Substitutions in an antibody Fv designed against a YdaS family protein

The target is a YdaS family helix-turn-helix protein from Parasutterella, possibly a single domain of it.

Target sequence: MNLKDYCSFLKEAGVADPRRYLATELGLSKATINSYICGRRLISPENCLTLVNLSRGHLSCEELRPDIPWKFAQLDRSNAETGRLKKEIKQYLSCPGAEALTA

Starting Fv, with heavy (H:) and light (L:) chains each numbered sequentially: VH: EVKLEESGGGLVQPGGSMKLSCAASGFEFDYSLMDWVRQSPEKGLEWVAEIDNDDDGAATNYAESVKGRFTISRDDSRSVVYLQMNNLKPEDTGIYYCTGQEMEYWGQGTTLTVSS VL: DIVLTQSPASLAVSLGQRATISCRASESILEDWAYQLNWFQQKAGQPPKFLIYAASFLLSGVPARFSGSGSGTDFSLIIHPVEEDDTAVYFCQQSSEPPYTFGGGTKLEIK

The predicted pose of the binder on its target:
């Protein structure tokens, strides 16, 4: 499922303005979200991970950014940029408040 | 069909002011980042300004050569982008293009000549 | 400011052959794990037309005979096979950071 299809899914689920909803959730402008959907701007790796979590797995990093070798990048610990991103997300997901909300 | 129609260009003396307008249609203007780009024989293509869009306002950015003199703005209800140009200099002479959706869409341009 | 240097300034290519236009950035344009290098085509008397973004992604409606490549600071626009309609000036542009600078252009002529 690509991001455009996910917007259609959100609309069918009762979200009146999917692009505005995604903009709010990601802390981005409406124009930036539209650039992602139109394919004019590539989705940042950080926002790919956020979209996967926000969509509860309906989206995947491999579908959002197929040009990034996600499997290789996650396994290459010498890639400081990839390692830092994994660490930051791991810290976020380990927040006690976030786990309490899912119980 | 996407259309961007610039207007407001012309001849102006150095130190003068001019306001360009760009009427947009055929795409979702409210969701589009809009830019002004100019072209001259001496400098080629030169990005001038951009305006984002969000419900809380519209972030702007400017080339250093125009900062403090030019103001980009937008009216979403009319689907128009403006470029207010003050304290004009001969080096501002050129064709001014309105662009939409991260420069995917281009108007035909309007010519500004700054000359005594 | 990031300076983009195009080469050659002009080239003439026979119908059906390959045209290669180079663009070099003065510093890194890598952002979000992609090179923020775009290509535009401008025919006489017309505004620029967007062809390629992020070094290698074609815009919708751009013929498959256009392709982009490159890494680091060295990028190429490739047109193969070249057609009569490809007579134009081609510009690279970086969108990594403001000011979004353009190259000086490369004039392509068909022999």
């Amino acid at each position: 499922m690509n991001l455009k299809d996910y917007c259609s899914f959100l609309k069918e689920a009762g979200v009146a303005d999917p692009r505005r909803y995604l903009a709010t959730e990601l802390g981005l402008s409406k124009a930036t979200i539209n650039s992602y959907i139109c394919g004019r701007r590539l989705i940042s790796p950080e926002n790919c991970l956020t979209l996967v979590n926000l969509s509860r797995g309906h989206l995947s990093c491999e579908e959002l950014r197929p040009d990034i070798p996600w499997k290789f990048a996650q396994l290459d610990r010498s890639n400081a940029e990839t390692g830092r991103l994994k660490k930051e997300i791991k810290q976020y997901l380990s927040c006690p408040g976030a786990e309490a909300l899912t119980a | 069909e996407v259309k961007l129609e610039e207007s407001g260009g012309g001849l102006v003396q150095p130190g003068g002011s001019m306001k360009l307008s760009c009427a947009a249609s055929g795409f979702e203007f409210d969701y589009s980042l809009m830019d002004w780009v100019r072209q001259s024989p001496e400098k080629g293509l030169e990005w001038v300004a951009e305006i984002d869009n969000d419900d809380d306002g519209a972030a702007t950015n400017y080339a250093e050569s125009v900062k403090g003199r030019f103001t980009i703005s937008r009216d979403d209800s009319r689907s128009v982008v403006y470029l207010q140009m003050n304290n004009l200099k001969p080096e501002d002479t050129g064709i001014y293009y309105c662009t939409g959706q991260e420069m995917e869409y281009w108007g035909q341009g309007t010519t500004l000549t700054v000359s005594s | 400011d990031i300076v983009l240097t195009q080469s050659p300034a002009s080239l003439a290519v026979s119908l059906g052959q390959r045209a290669t236009i180079s663009c070099r950035a003065s510093e890194s344009i890598l952002e979000d794990w992609a090179y923020q290098l775009n290509w535009f085509q401008q025919k006489a008397g017309q505004p620029p037309k967007f062809l390629i973004y992020a070094a290698s992604f074609l815009l919708s409606g751009v013929p498959a005979r256009f392709s982009g490549s490159g890494s680091g600071t060295d990028f190429s626009l490739i047109i193969h096979p070249v057609e009569e309609d490809d007579t134009a000036v081609y510009f690279c542009q970086q969108s990594s950071e403001p000011p979004y600078t353009f190259g000086g252009g490369t004039k392509l002529e068909i022999k």

Nothing here was measured: every structure and every effect on binding comes from a computational prediction.

Step 1. With the starting design as the baseline, what follows from changing H: tyrosine 31 to methionine and H: aspartate 55 to glycine?

Prediction: The pair is predicted to impair binding, so the baseline stays. In CDR-H1, H:Tyr31 rests against target Arg19, Lys30 and Asn34 and hydrogen-bonds to target Asp17. Methionine keeps the packing but cannot replace the bond to Asp17. In CDR-H2, glycine gives up the salt bridges from H:Asp55 to target Arg20 and Lys30. Either loss could explain the result.

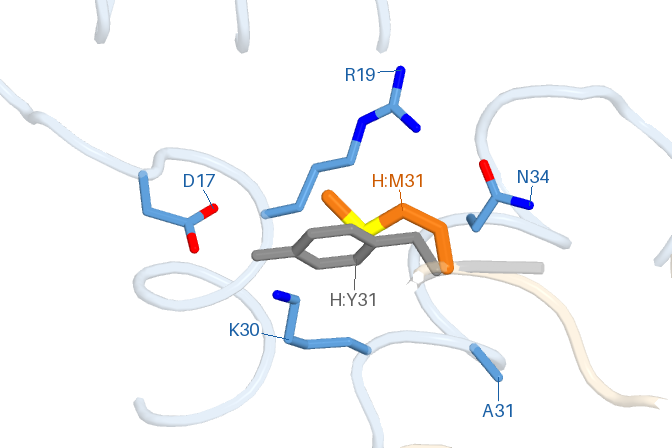
H: tyrosine 31 to methionine near target Asp17, Arg19, Lys30, Ala31 and Asn34, with the old side chain gray, the new one orange and target residues blue. Only one of the repeated predictions is pictured each time, with dashes for its possible hydrogen bonds; the text goes by what most predictions agree on, which may be fewer bonds.

Step 2. How does the design respond to H: glutamine 101 to glutamate and H: glutamate 104 to leucine, both in CDR-H3?

Prediction: Predicted affinity is much lower, and neither substitution is kept. Position 101 trades contact with target Cys38 for a hydrogen bond to target Asn34. H:Glu104 forms a salt bridge with target Arg40, whereas uncharged leucine only grazes it. H:Asp54 and H:Asp55 also lose packing contacts, suggesting that the disturbance spreads beyond CDR-H3.

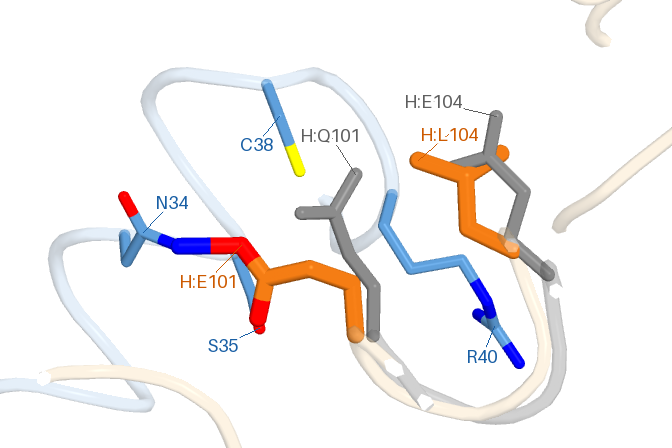
H: glutamine 101 to glutamate and H: glutamate 104 to leucine, with target Asn34, Ser35, Cys38 and Arg40.

Step 3. What about H: aspartate 52 to alanine with H: glutamate 104 to glutamine?

Prediction: These are predicted to impair binding, leaving the baseline unchanged. Alanine cannot make the hydrogen bond from H:Asp52, in CDR-H2, to target Ser29. Glutamine resembles glutamate in shape but lacks the charge for a salt bridge to target Arg40. New contacts from H:Asp56 to target Ser29 and Ala31 apparently do not compensate.

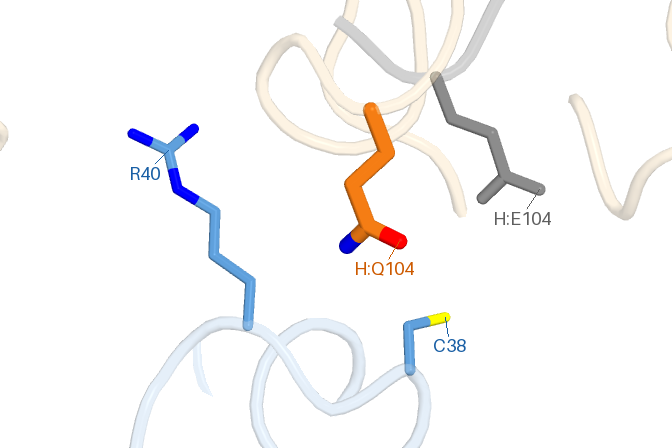
H: glutamate 104 to glutamine, with target Cys38 and Arg40.

Step 4. What is the effect of H: glutamate 28 to aspartate and H: asparagine 53 to serine?

Prediction: Predicted affinity is higher, and this design becomes the baseline. The shorter acid in CDR-H1 retains the salt bridge to target Arg19. H:Asn53 makes only glancing contact, while H:Ser53 forms backbone-to-backbone hydrogen bonds with target Lys30 and Ala31. The smaller side chain may let CDR-H2 settle closer to that helix, although the two substitutions are not tested apart.

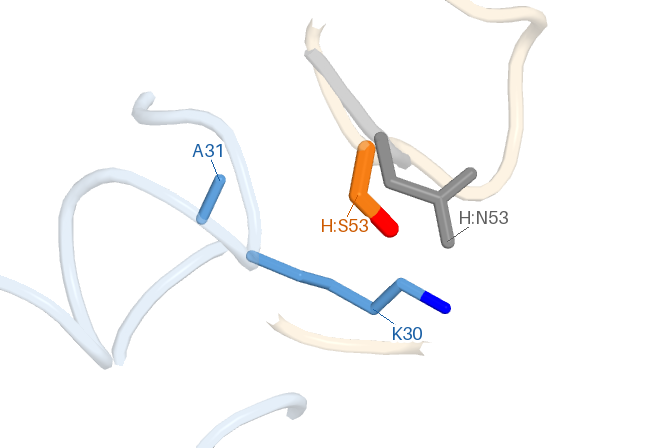
H: asparagine 53 to serine beside target Lys30 and Ala31, with the old binder laid onto the new pose.

Step 5. How do H: aspartate 30 to glutamate and H: tyrosine 31 to methionine compare with this baseline?

Prediction: They are predicted to impair binding greatly and are dropped. The longer H:Glu30 reaches target Lys30 to make a salt bridge. However, H:Met31 loses the hydrogen bonds to target Asp17 and Asn34, and H:Ser53 loses its backbone bonds. An added charge pair does not guarantee a better interface when neighbouring contacts give way.

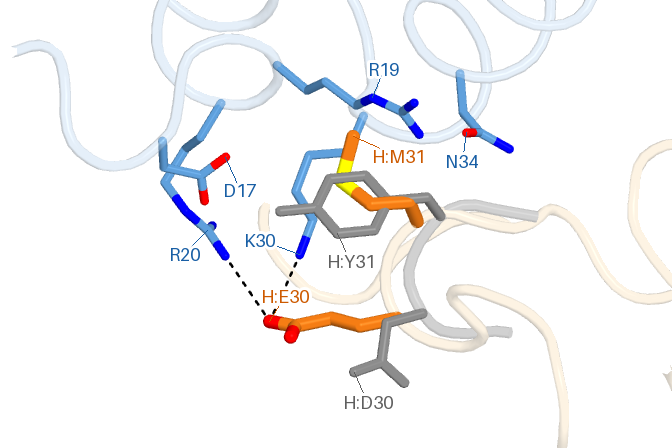
H: tyrosine 31 to methionine and H: aspartate 30 to glutamate, with target Asp17, Arg19, Arg20, Lys30 and Asn34.

Step 6. What happens with H: aspartate 28 to glycine and H: aspartate 52 to isoleucine?

Prediction: Predicted affinity falls sharply, and the baseline stands. The variant cannot be placed reliably on the target, so its contacts are unknown. Chemically, glycine cannot pair with target Arg19, and the hydrocarbon side chain of isoleucine cannot hydrogen-bond to target Ser29.

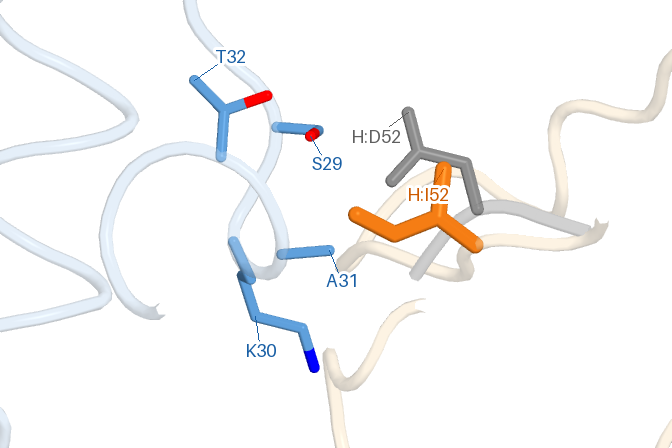
H: aspartate 52 to isoleucine near target Ser29, Lys30, Ala31 and Thr32, with the variant laid onto the earlier design's pose.

Step 7. What comes of H: aspartate 54 to serine and H: glutamate 104 to tryptophan?

Prediction: This combination is predicted to impair binding severely and is not adopted. Tryptophan lies against target Cys38 and Arg40, where H:Glu104 makes little contact in this baseline. Meanwhile, position 54 in CDR-H2 leaves target Ser29, and the backbone bonds of H:Ser53 disappear. The added bulk in CDR-H3 seems not to offset a loosened CDR-H2.

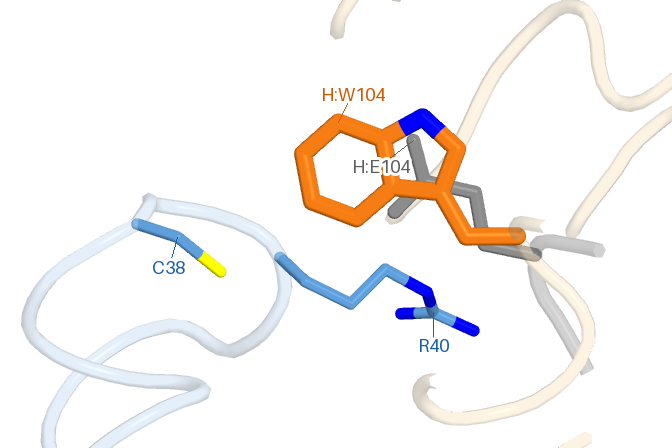
H: glutamate 104 to tryptophan, with target Cys38 and Arg40.

Step 8. How does the Fv fare with H: aspartate 28 to tryptophan and H: aspartate 55 to tyrosine?

Prediction: Predicted affinity is far lower, so the baseline is retained. The modelled placement is too uncertain for contacts to be read. The original aspartates pair with target Arg19, Arg20 and Lys30, and replacing them with neutral rings plausibly spoils the charge match to this basic patch.

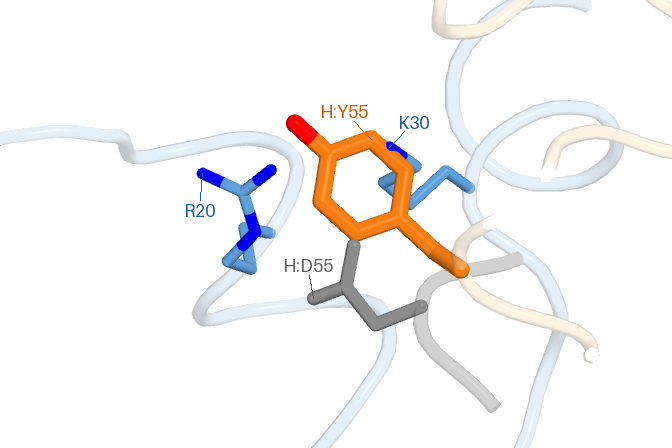
H: aspartate 55 to tyrosine near target Arg20 and Lys30, with the variant laid onto the earlier design's pose.

Step 9. What results from H: leucine 33 to tyrosine and L: tyrosine 53 to histidine?

Prediction: Together they are predicted to improve binding, and both enter the baseline. H:Leu33, in CDR-H1, only brushes target Ala31 and Arg41. Tyrosine fits against both and hydrogen-bonds to target Thr32, so its longer reach and polar tip appear to suit the site. In the light-chain framework, histidine preserves the bond to the backbone of target Gly39 and the contact with Leu42, and adds contact with Arg40. H:Ser53 now bonds to the backbone of target Lys30 and Ala31 through its side chain. Either substitution, or both, may supply the gain.

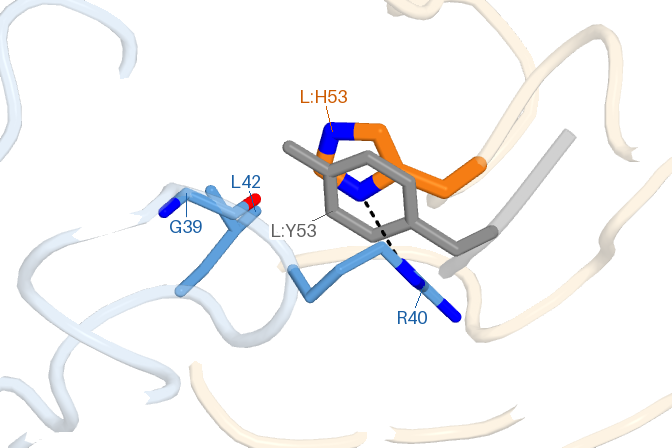
L: tyrosine 53 to histidine, with target Gly39, Arg40 and Leu42.

Step 10. What do H: tyrosine 31 to isoleucine and L: aspartate 32 to glycine do?

Prediction: They are predicted to impair binding heavily and are set aside. No dependable arrangement of the complex emerges. Isoleucine lacks the hydroxyl that reaches target Asp17, and glycine removes a CDR-L1 side chain that sits against target Ser44. Its flexibility might also unsettle the backbone bond from L:Asp32 to target Arg65.

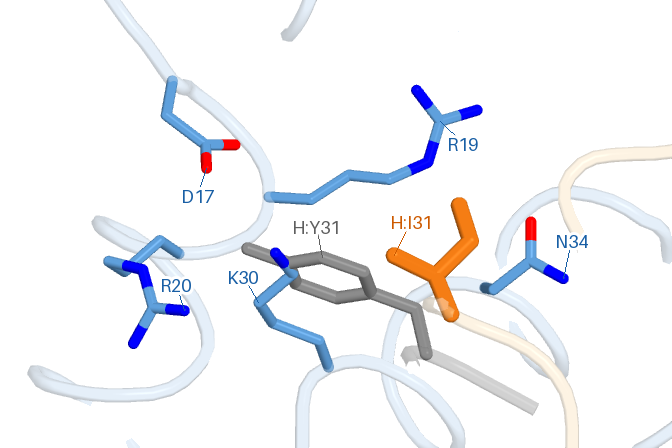
H: tyrosine 31 to isoleucine, with target Asp17, Arg19, Arg20, Lys30 and Asn34.

Step 11. What is expected from H: aspartate 52 to tyrosine and H: aspartate 54 to histidine?

Prediction: Predicted affinity drops steeply, and the baseline holds. The aspartates hydrogen-bond to target Ser29 and, through the backbone of H:Asp54, to Lys30. Neither ring finds a lasting contact. H:Asp28 and H:Tyr31 also part from target Arg19, which suggests that the altered CDR-H2 shifts how the heavy chain sits.

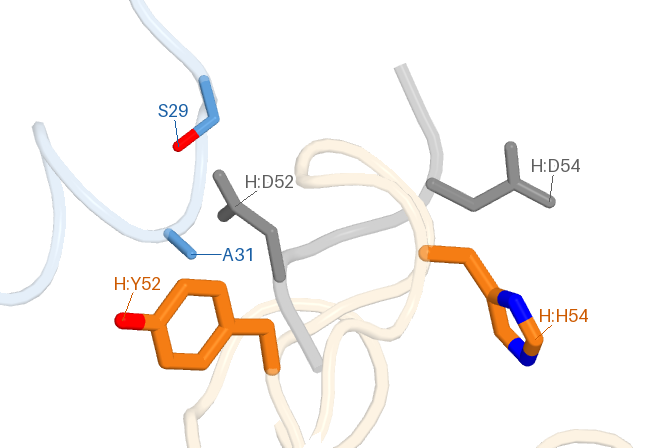
H: aspartate 52 to tyrosine and H: aspartate 54 to histidine, with target Ser29 and Ala31.

Step 12. How is binding affected by H: tyrosine 31 to leucine and H: aspartate 55 to methionine?

Prediction: The pair is predicted to impair binding substantially and is discarded. Leucine still meets target Lys30 and Asn34 but no longer reaches Asp17 or Arg19. Methionine touches target Ser29 but loses the aspartate's bond to the backbone of Lys30. The salt bridge from H:Asp28 goes too. Hydrophobic contact appears to be a poor replacement on this polar surface.

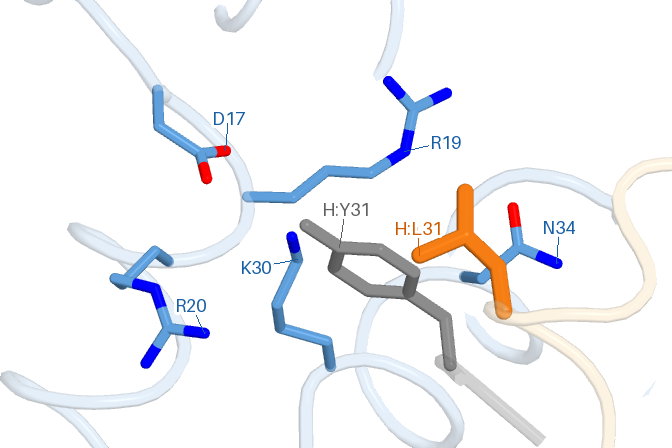
H: tyrosine 31 to leucine, with target Asp17, Arg19, Arg20, Lys30 and Asn34.

Step 13. What follows from H: glutamate 102 to aspartate and L: proline 98 to lysine?

Prediction: Predicted affinity is higher, and both are carried into the baseline. In CDR-H3, aspartate keeps the hydrogen bond to target Ser35 and the salt bridge to Arg41, and now nestles against Arg40 and Arg41. H:Glu50 also gains a salt bridge to Arg41, so the shorter acid may help that arginine sit between acidic partners. Position 98, in CDR-L3, has no persistent target contact before or after, so the contacts do not reveal its contribution.

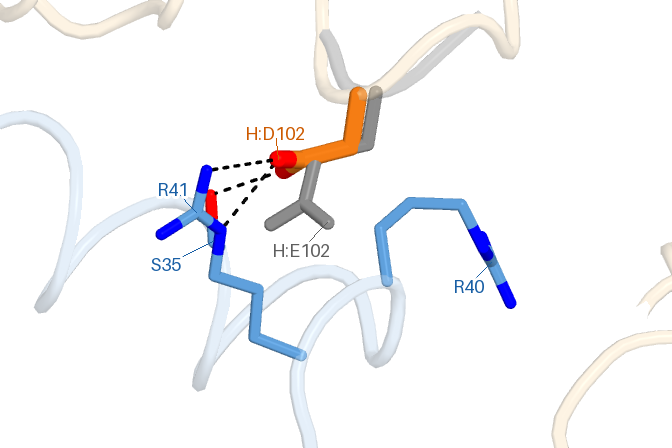
H: glutamate 102 to aspartate, with target Ser35, Arg40 and Arg41.

Step 14. What happens on changing H: tyrosine 31 to leucine and H: aspartate 102 to tyrosine?

Prediction: These are predicted to impair binding by a wide margin and are not kept. Leucine loses the hydrogen bonds to target Asp17 and Asn34. H:Tyr102 touches target Ser35 and Arg41 but without the aspartate's hydrogen bond and salt bridge. H:Tyr33 loses its bonds to target Thr32 and Arg41 as well. At both sites packing survives while polar interactions vanish, the likely source of the decline.

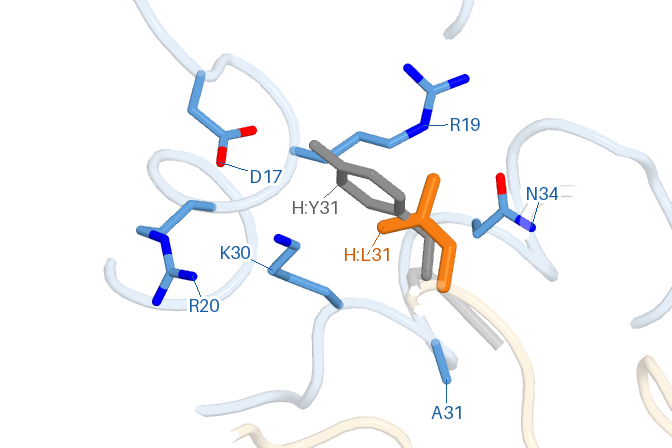
H: tyrosine 31 to leucine, with target Asp17, Arg19, Arg20, Lys30, Ala31 and Asn34.

Step 15. What is the effect of H: aspartate 52 to glutamate and L: leucine 30 to methionine?

Prediction: Predicted affinity is lower, so the baseline remains. Glutamate still hydrogen-bonds to target Ser29, but neighbouring H:Ser53 loses its side-chain bonds to target Lys30 and Ala31, keeping a backbone link to Ala31. The extra length may displace the loop. In CDR-L1, methionine gives up a faint contact with target Lys90, and its share of the effect is unclear.

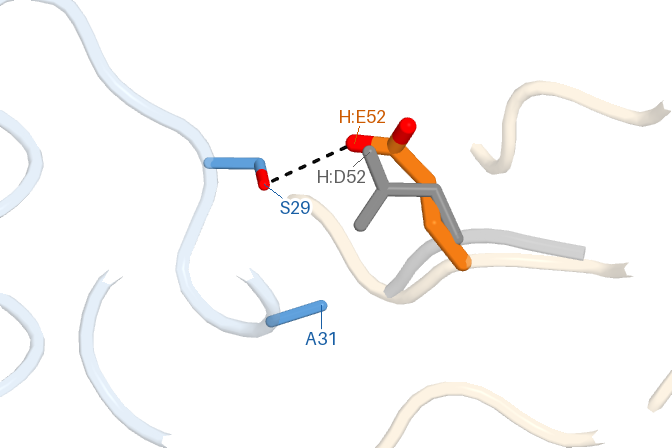
H: aspartate 52 to glutamate, with target Ser29 and Ala31.

The best design overall is the one from step 13, with a confidently modelled interface and much higher predicted affinity than the start. It carries H:Asp28, H:Tyr33, H:Ser53, H:Asp102, L:His53 and L:Lys98.

Final sequence: VH: EVKLEESGGGLVQPGGSMKLSCAASGFDFDYSYMDWVRQSPEKGLEWVAEIDSDDDGAATNYAESVKGRFTISRDDSRSVVYLQMNNLKPEDTGIYYCTGQDMEYWGQGTTLTVSS VL: DIVLTQSPASLAVSLGQRATISCRASESILEDWAYQLNWFQQKAGQPPKFLIHAASFLLSGVPARFSGSGSGTDFSLIIHPVEEDDTAVYFCQQSSEKPYTFGGGTKLEIK

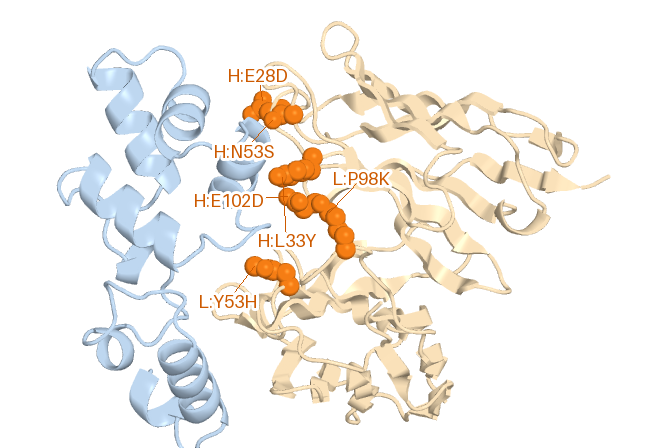
The whole final complex, with the target pale blue, the binder pale orange and side chains that differ from the start shown as orange spheres.

What does this target want from a binder? Because substitutions come in pairs, individual preferences are inferences, but the predictions favor acids facing its arginines: H:Asp28 at target Arg19, H:Glu50 and H:Asp102 at Arg41, and H:Glu104 at Arg40. They favor tyrosines at H:31 and H:33, which combine packing with hydrogen bonds to target Asp17 and Thr32. Around target Ser29, Lys30 and Ala31, they favor short polar side chains, namely H:Asp52, H:Ser53 and H:Asp55. The light chain completes the modelled interface, with L:His53 and L:Leu59 against target Arg40, L:Asp32 at Ser44 and Arg65, L:Trp33 against Pro45, Ile68 and Ile89, and L:Phe57 at Asp67.

The predictions argue against aliphatic replacements for H:Tyr31, bulky rings in place of the CDR-H2 aspartates, and neutral replacements for the acids facing arginines. Every variant that replaces H:Asp52 has lower predicted affinity, even the one with glutamate. The favored changes preserve existing polar contacts and add a closer fit around them.